# Shaping an antibody interface against a VapC family toxin

The target was a bacterial VapC family toxin from a type II toxin-antitoxin system, possibly a single domain of it.

Target sequence: MRKVLIDTNMYSAFKRGNKDIVSAFQHIDYIGINIVVLAELYAGFKGSKKENSNRIELESFINSPRVHFINNDMDTADFYAQIFNSLKKKGTPIPTNDIWIAASALQNGLALFTLDKHFQYVDGLILK

Starting antibody Fv: VH: EVQLVESGGGLVQPGRSLRLSCTTSGFTFKNSGISWFRQAPGKGLEWVGFIRAKVSVSTAEYAAFVKGRFTISRDDSRSIAYLQMTSLKPEDTAVYYCSRAPQQKSASYYWGQGTLVTVSS VL: DILMTQTPLSLSVTPGQPASISCKSSQSLDIPSPLFPFYWYLQKPGQSPQLLIYEASFRASGVPERFSGSGSGTDFTLKIRRVEAEDVGVYYCMQLGYDSLTFGQGTKVEIK

The two are predicted to dock like this:
Amino acid sequence: MRKVLIDTNMYSAFKRGNKDIVSAFQHIDYIGINIVVLAELYAGFKGSKKENSNRIELESFINSPRVHFINNDMDTADFYAQIFNSLKKKGTPIPTNDIWIAASALQNGLALFTLDKHFQYVDGLILK
Amino acid sequence: EVQLVESGGGLVQPGRSLRLSCTTSGFTFKNSGISWFRQAPGKGLEWVGFIRAKVSVSTAEYAAFVKGRFTISRDDSRSIAYLQMTSLKPEDTAVYYCSRAPQQKSASYYWGQGTLVTVSS
Amino acid sequence: DILMTQTPLSLSVTPGQPASISCKSSQSLDIPSPLFPFYWYLQKPGQSPQLLIYEASFRASGVPERFSGSGSGTDFTLKIRRVEAEDVGVYYCMQLGYDSLTFGQGTKVEIK
């Protein structure tokens, strides 16, 4: 898989230098990061003595030509609704922010690169 | 398209000051970092420093040889970056370039054409 | 400070022959952020530098397929499969850090 969307935990694992994750990123030519992931990261940075350095690190990551910021739009909302109702029918709810991330992956035709097994319940979602 | 144009170079005596400008167009300047580089005649490329986009609190970093003498600043309303040089030395003689980081969908750095600074008696 | 050391510093090549340039960093560039911060530039005579390879192995837009980059950690290589007359100039490797940028010394490539 040469194109992925990442979640918050994947960014954090990459930042910490997990060797397998760092090696995988060397071979990926499209790394999407959704606005919901940025919100979660910024929320975690707030109130920390390291807020400024953490923001600088994230900005440097996003500035890579291979990293693509992805906002939500009306089509994302449609994918969200489809995933929400599918998970409700199955009785396998996942956190609301994860539904937005999965919706973004489906909308953009991206495999999701994640450490979170909750995403296995999302129909049509390809996991890296 | 993306353009960066350096200006303000010239002949200046040692110990004096000079301000270079990097006038930009064709991209969203306020969202981009700007780097200054230099190249002495017949020598290799050397990084001078950079200034991050407006969001970061500590926004500029400098090469060790120029810290304390040079200051990088930006005017987001005019899409211009500046390099203020003070206490100039003959070894600061170089062509000075400005450059931006690649856009998310572009893999290239964009460079200006350079402005020559000569520090000589 | 990360030092970037290029070899060779000068290279004379017969047209149509391959060329290879090595760059070694004083520290590993498997830095998690920025993402794989290693680049190759070409400065043709009388021109500003132009980007050839970003993030170790990705060709910049408009760069011919005869150029390729490889490497990780501390050891990086630029290869030109068949050198053409337009490829003359000085090749620089560069690392991009959070608070610094460092170029190699340059490799002058000439046609024999």

Binder residues carry the prefix H: for the heavy chain or L: for the light chain, while target residues have no prefix. Numbering runs sequentially along each chain and follows no antibody scheme. All structures and binding effects here were computed, and none was tested by experiment.

The site spanned two helical stretches of the toxin, one including Phe14, Phe25 and Gln26, the other Ile56, Glu57 and Ser60. The second led into a loop bearing Ser64, Pro65 and Arg66. The starting antibody met this surface mostly through its light chain, with some contact from CDR-H2.

## Round 1: L:F36Q

The CDR-L1 replacement L:F36Q was predicted to boost binding. L:Phe36 had rested against Val22, Phe25 and Gln26. Glutamine kept only the packing on Gln26 but added a hydrogen bond to Arg66, and nearby L:Asp30 formed one to Gln26. A neutral amide probably suited this partly polar patch better than an aromatic ring did. The variant became the best design so far.

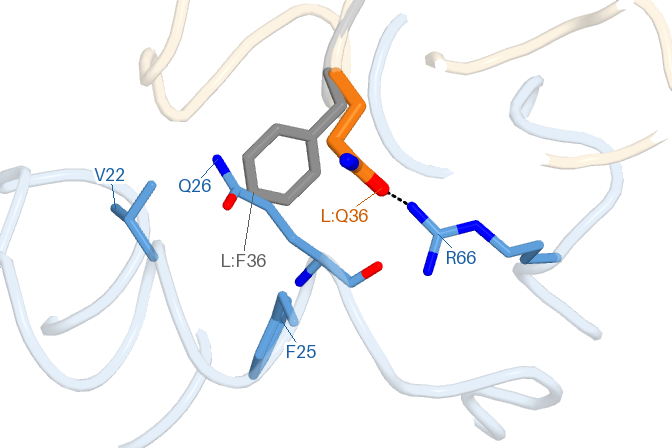
L:F36Q beside Val22, Phe25, Gln26 and Arg66, with the old side chain gray, the new one orange and target residues blue. In every panel, a dashed line is a polar contact in that particular model; the text follows the consensus of the predictions, so the two can differ.

## Round 2: L:Y98P

L:Y98P, in CDR-L3, gave a poorer predicted binder. The tyrosine had lain against Ile56 and Glu57, whereas the proline variant could not be placed reliably on the toxin. Proline lacks tyrosine's reach and restricts the backbone, and either difference might have mattered. L:Tyr98 was kept.

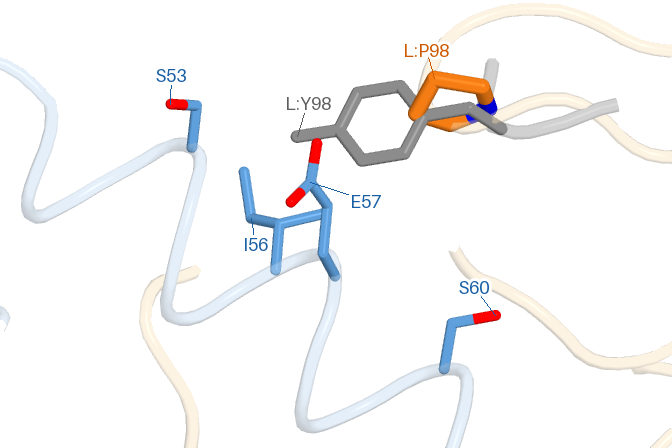
L:Y98P with Ser53, Ile56, Glu57 and Ser60.

## Round 3: L:L35F

The calculation strongly disfavored L:L35F in CDR-L1. Leucine had nestled among Phe14, Phe25, Ser64 and Arg66, and with phenylalanine the model found no dependable binding arrangement. Both side chains are hydrophobic, so the larger, rigid ring may simply have fitted this space poorly. The leucine stayed.

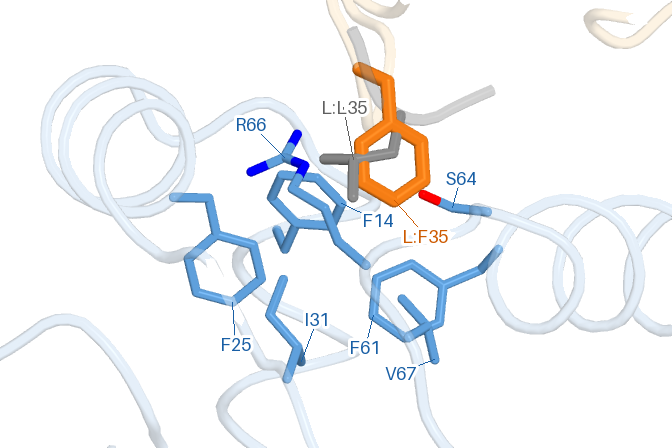
L:L35F among Phe14, Phe25, Ile31, Phe61, Ser64 and Arg66.

## Round 4: H:Q104G, L:S33G and L:Y98L

Together, H:Q104G, L:S33G and L:Y98L were predicted to diminish binding sharply. In CDR-H3, H:Gln104 had only grazed Asn63 and Pro65. L:Ser33, in CDR-L1, had hydrogen-bonded to the backbone of Glu57, and L:Tyr98 had covered Ile56 and Glu57. The variant's position on the toxin was uncertain. Losing the aromatic ring or loosening the loops with glycine could have contributed, but no single replacement could be blamed. None was carried forward.

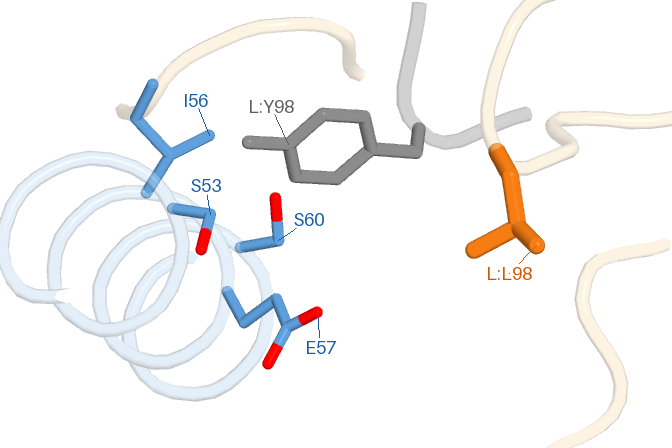
L:Y98L near Ser53, Ile56, Glu57 and Ser60, with the variant laid onto the earlier design's pose.

## Round 5: L:S33V

L:S33V left predicted binding essentially unchanged. Valine has no hydroxyl, and the serine's hydrogen bond to the Glu57 backbone gave way to packing against that residue. Next door, L:Pro34 lost contact with Ser60. The hydrogen bond therefore seemed dispensable, at least when packing took its place. The best design so far retained serine.

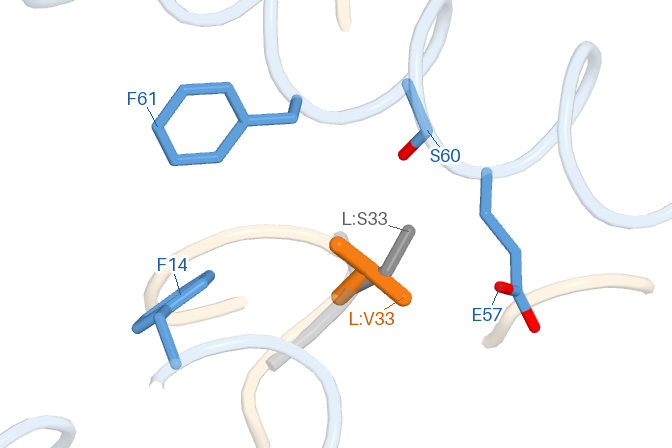
L:S33V with Phe14, Glu57, Ser60 and Phe61.

## Round 6: L:Q36W

L:Q36W was disfavored by the calculation. Tryptophan leaned on Val22 and Gln26 but lacked the glutamine's hydrogen bond to Arg66. Other contacts went too: L:Asp30 with Gln26, L:Leu35 with Arg66, and H:Val57 with Asn52. As with the original phenylalanine, aromatic packing apparently offered less than the amide's polar interactions, and the bulk may have shifted the antibody. Glutamine was retained.

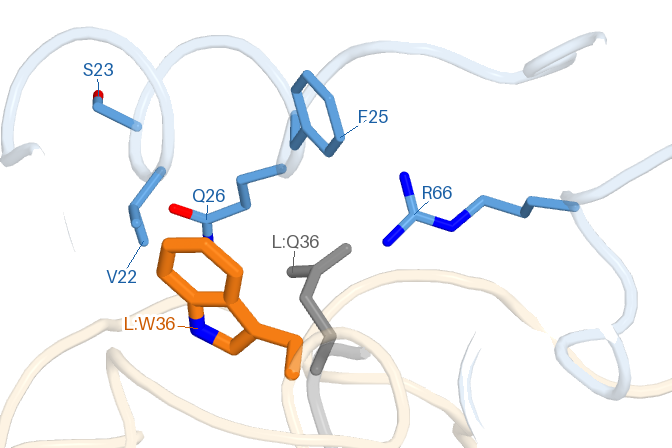
L:Q36W beside Val22, Ser23, Phe25, Gln26 and Arg66.

## Round 7: L:L35D

L:L35D produced a much poorer predicted binder. The leucine's contacts with Phe14, Phe25, Ser64 and Arg66 gave way to a complex too uncertain to interpret. Aspartate might in principle pair with Arg66, but burying a charge beside phenylalanine rings is costly. Taken with round 3, this suggested a need for both nonpolar character and a particular shape. The replacement was dropped.

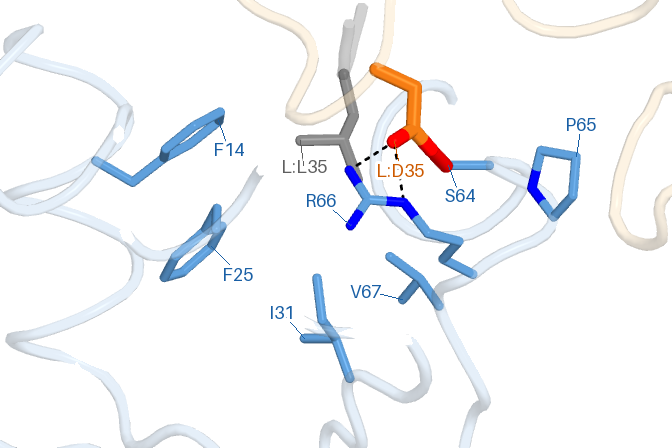
L:L35D among Phe14, Phe25, Ile31, Ser64, Arg66 and Val67.

## Round 8: L:E55D

In CDR-L2, L:E55D was predicted to diminish binding greatly. The glutamate had formed a hydrogen bond to Ser64 and a salt bridge with Arg66, and the aspartate variant yielded no trustworthy docked structure. Aspartate keeps the charge but is one methylene shorter, so its carboxylate probably could not reach these partners as well. Even a conservative replacement can upset a distance-sensitive interaction. L:Glu55 remained.

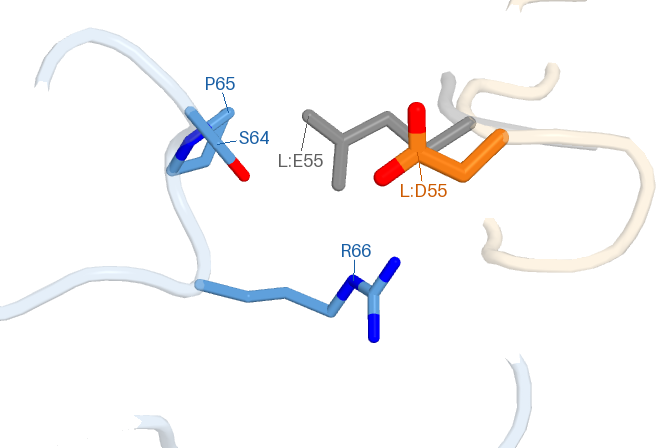
L:E55D near Ser64, Pro65 and Arg66, with the variant superimposed on the earlier design's pose.

## Round 9: H:A53G, H:S58P and L:L35I

The combination of H:A53G, H:S58P and L:L35I was heavily disfavored by the calculation. Neither CDR-H2 residue had made lasting contact with the toxin, while L:Leu35 had sat against Phe14, Phe25, Ser64 and Arg66. The new complex was not modeled with confidence. Isoleucine branches closer to the backbone and may have fitted badly, but glycine and proline could equally have reshaped CDR-H2. The causes could not be separated, and the set was discarded.

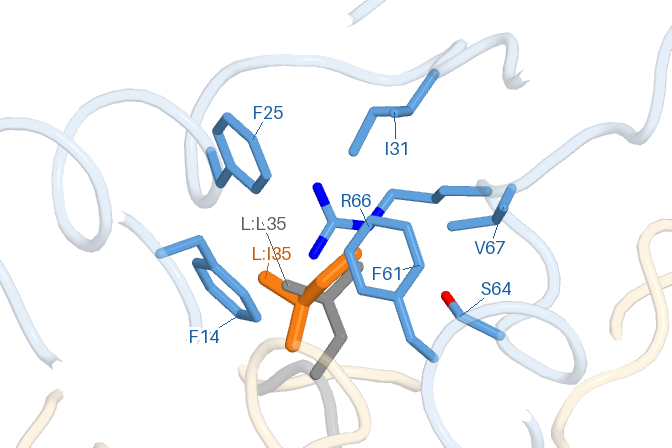
L:L35I among Phe14, Phe25, Ile31, Phe61, Ser64 and Arg66.

## Round 10: L:Q36E

With L:Q36E, the antibody was a far poorer predicted binder. Glutamine had touched Gln26 and hydrogen-bonded to Arg66, but the glutamate variant had no well-defined placement. Although a carboxylate might seem a good partner for arginine, it cannot donate hydrogen bonds as an amide can, and it is harder to strip of water near Val22 and Phe25. The position appeared to prefer polarity without charge, and glutamine stayed.

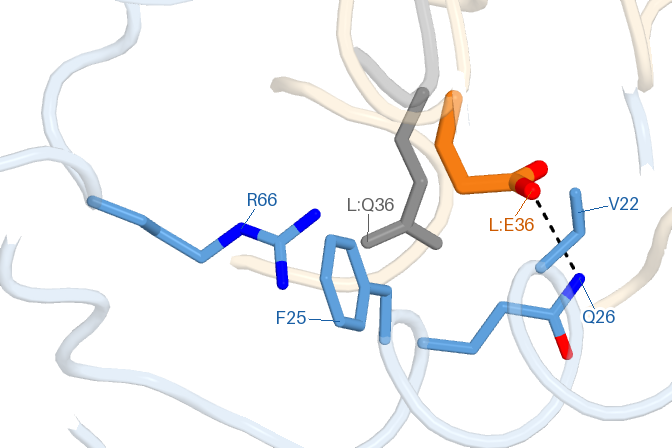
L:Q36E beside Val22, Phe25, Gln26 and Arg66.

## Round 11: L:Y54R

The framework replacement L:Y54R was predicted to diminish binding markedly. Tyrosine had packed against Pro65, a common pairing of aromatic and proline rings. With arginine, the model could not settle on a bound orientation. Plausibly, the flat packing surface was missed and the positive charge was unwelcome near Arg66. The tyrosine was kept.

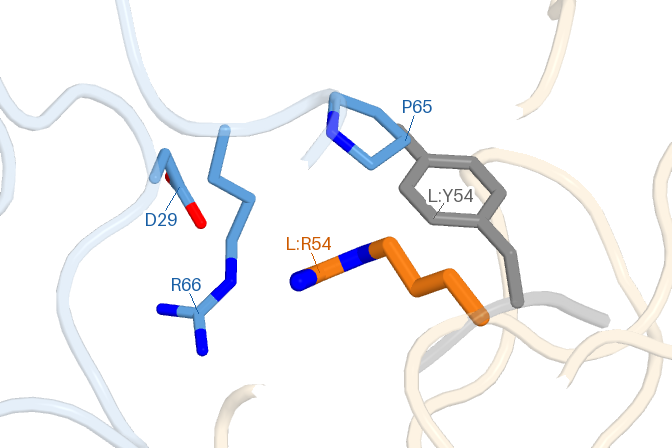
L:Y54R with Asp29, Pro65 and Arg66.

## Round 12: H:K105E, L:S33G and L:P34R

The calculation favored H:K105E, L:S33G and L:P34R as a group. In CDR-H3, H:Lys105 had hydrogen-bonded to the backbones of Ile62 and Val67 and touched Asn63, whereas glutamate made no persistent contact. L:Gly33 gave up the bond to the Glu57 backbone and merely brushed Phe14, Lys15 and Glu57. L:Arg34 lightly met Phe14 and Ser60, where proline had packed on Ser60. Elsewhere, L:Phe58 gained contact with Gln26, L:Asp30 lost its bond to Gln26, and L:Pro32 no longer packed against Phe14 and Lys15.

These contacts, mostly losses, did not explain the gain. Adding glycine and removing proline may have let CDR-L1 relax, but no replacement could be credited alone, and L:S33G had also been part of the disfavored set in round 4. All three entered the best design so far.

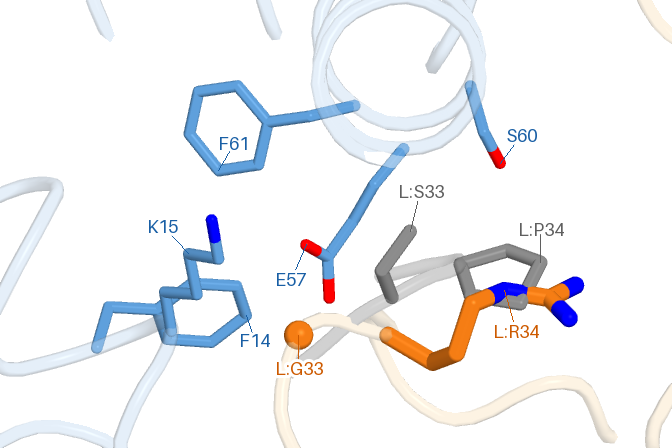
L:S33G and L:P34R with Phe14, Lys15, Glu57, Ser60 and Phe61.

## Round 13: L:P32R

L:P32R, in CDR-L1, was strongly disfavored by the calculation. The proline had been only loosely in touch with Lys15, Arg16, Gly17 and Glu57, yet the arginine variant could not be docked convincingly. Proline may have been holding the loop in shape, or the added charge may have been repelled by Lys15 and Arg16. L:Pro32 was retained.

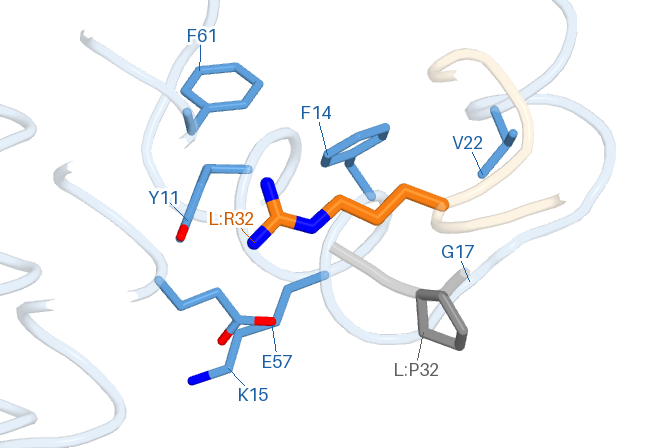
L:P32R near Tyr11, Phe14, Lys15, Gly17 and Glu57, with the variant overlaid on the earlier design's pose.

## Round 14: L:D30L

L:D30L, also in CDR-L1, made a better predicted binder. The aspartate no longer had a steady partner, and leucine now packed against Gln26. The backbone of L:Gly33 hydrogen-bonded to that of Phe14, and the backbones of L:Arg34 and L:Gln36 bonded to Gln26. Meanwhile, L:Gln36 and L:Phe58 stopped packing on Gln26. Trading an unpaired charge for a nonpolar contact seemed to seat the loop so that its main chain could engage the toxin. The replacement was carried forward.

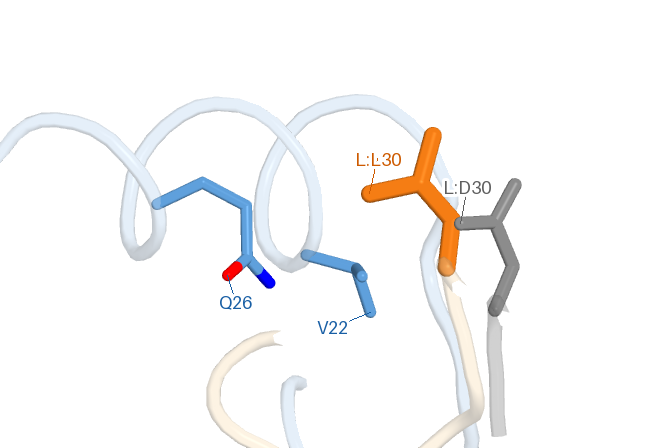
L:D30L beside Val22 and Gln26.

## Round 15: H:A101N

H:A101N, in CDR-H3, was predicted to boost binding. Neither alanine nor asparagine made consistent contact with the toxin, so the contacts offered no explanation. An indirect effect on loop conformation was possible but not demonstrated. The asparagine was adopted.

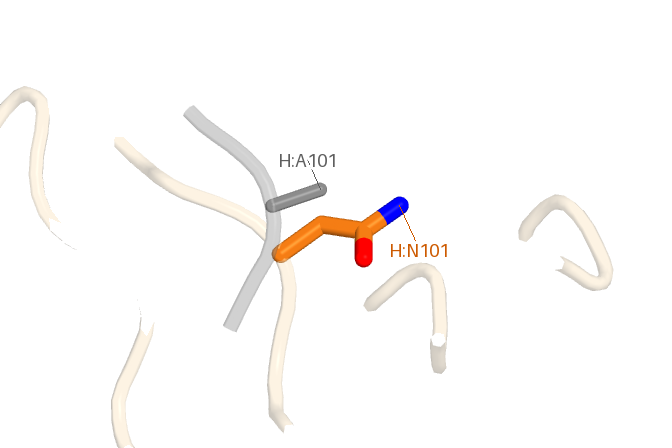
H:A101N, with no target residue close enough to be drawn.

## The resulting design

The best design overall came from round 15 and carried H:A101N, H:K105E, L:D30L, L:S33G, L:P34R and L:F36Q. It was a far better predicted binder than the starting antibody, and its interface was modeled with confidence.

Final sequence: VH: EVQLVESGGGLVQPGRSLRLSCTTSGFTFKNSGISWFRQAPGKGLEWVGFIRAKVSVSTAEYAAFVKGRFTISRDDSRSIAYLQMTSLKPEDTAVYYCSRNPQQESASYYWGQGTLVTVSS VL: DILMTQTPLSLSVTPGQPASISCKSSQSLLIPGRLQPFYWYLQKPGQSPQLLIYEASFRASGVPERFSGSGSGTDFTLKIRRVEAEDVGVYYCMQLGYDSLTFGQGTKVEIK

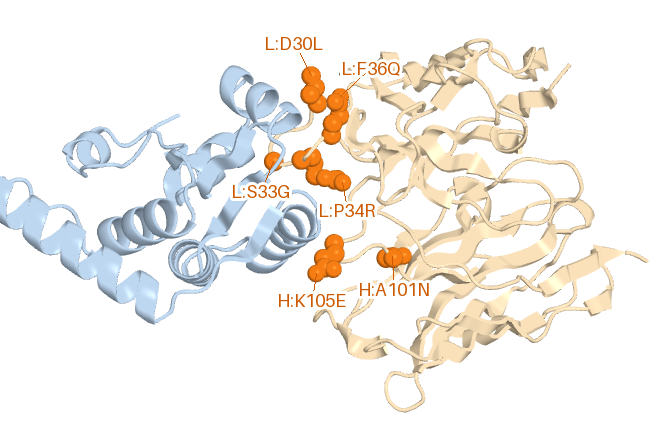
The whole final complex, with the target pale blue, the binder pale orange and side chains that differ from the start shown as orange spheres.

## What this target wants from a binder

The predictions favored an interface carried by the light chain. At its center, L:Leu35 filled a largely hydrophobic space lined by Phe14, Phe25, Ile31, Phe61 and Arg66. Beside it, the toxin's loop was best served by a full-length glutamate, L:Glu55, reaching Ser64 and Arg66, and by an aromatic L:Tyr54 against Pro65 and Arg66. L:Phe58 covered Asp29 and Arg66, though it was never varied, and L:Tyr98 lay on Glu57 and Ser60. The heavy chain added only modest contact, through H:Ser56 with Asn52 and H:Ala107 with Pro65.

Around Gln26, the calculations preferred nonpolar leucine at L:30 and neutral glutamine at L:36. They also kept L:Pro32 against Gly17 and favored a CDR-L1 whose backbone bonded to Phe14 and Gln26. L:Gly33 and L:Arg34 took part in those bonds, with the arginine also bonding to Ser60, but they were favored only as a group with H:Glu105.

The predictions argued against a ring or a charge at L:35, an aromatic or acidic side chain at L:36, a shorter acid at L:55, arginine at L:32 or L:54, and proline at L:98.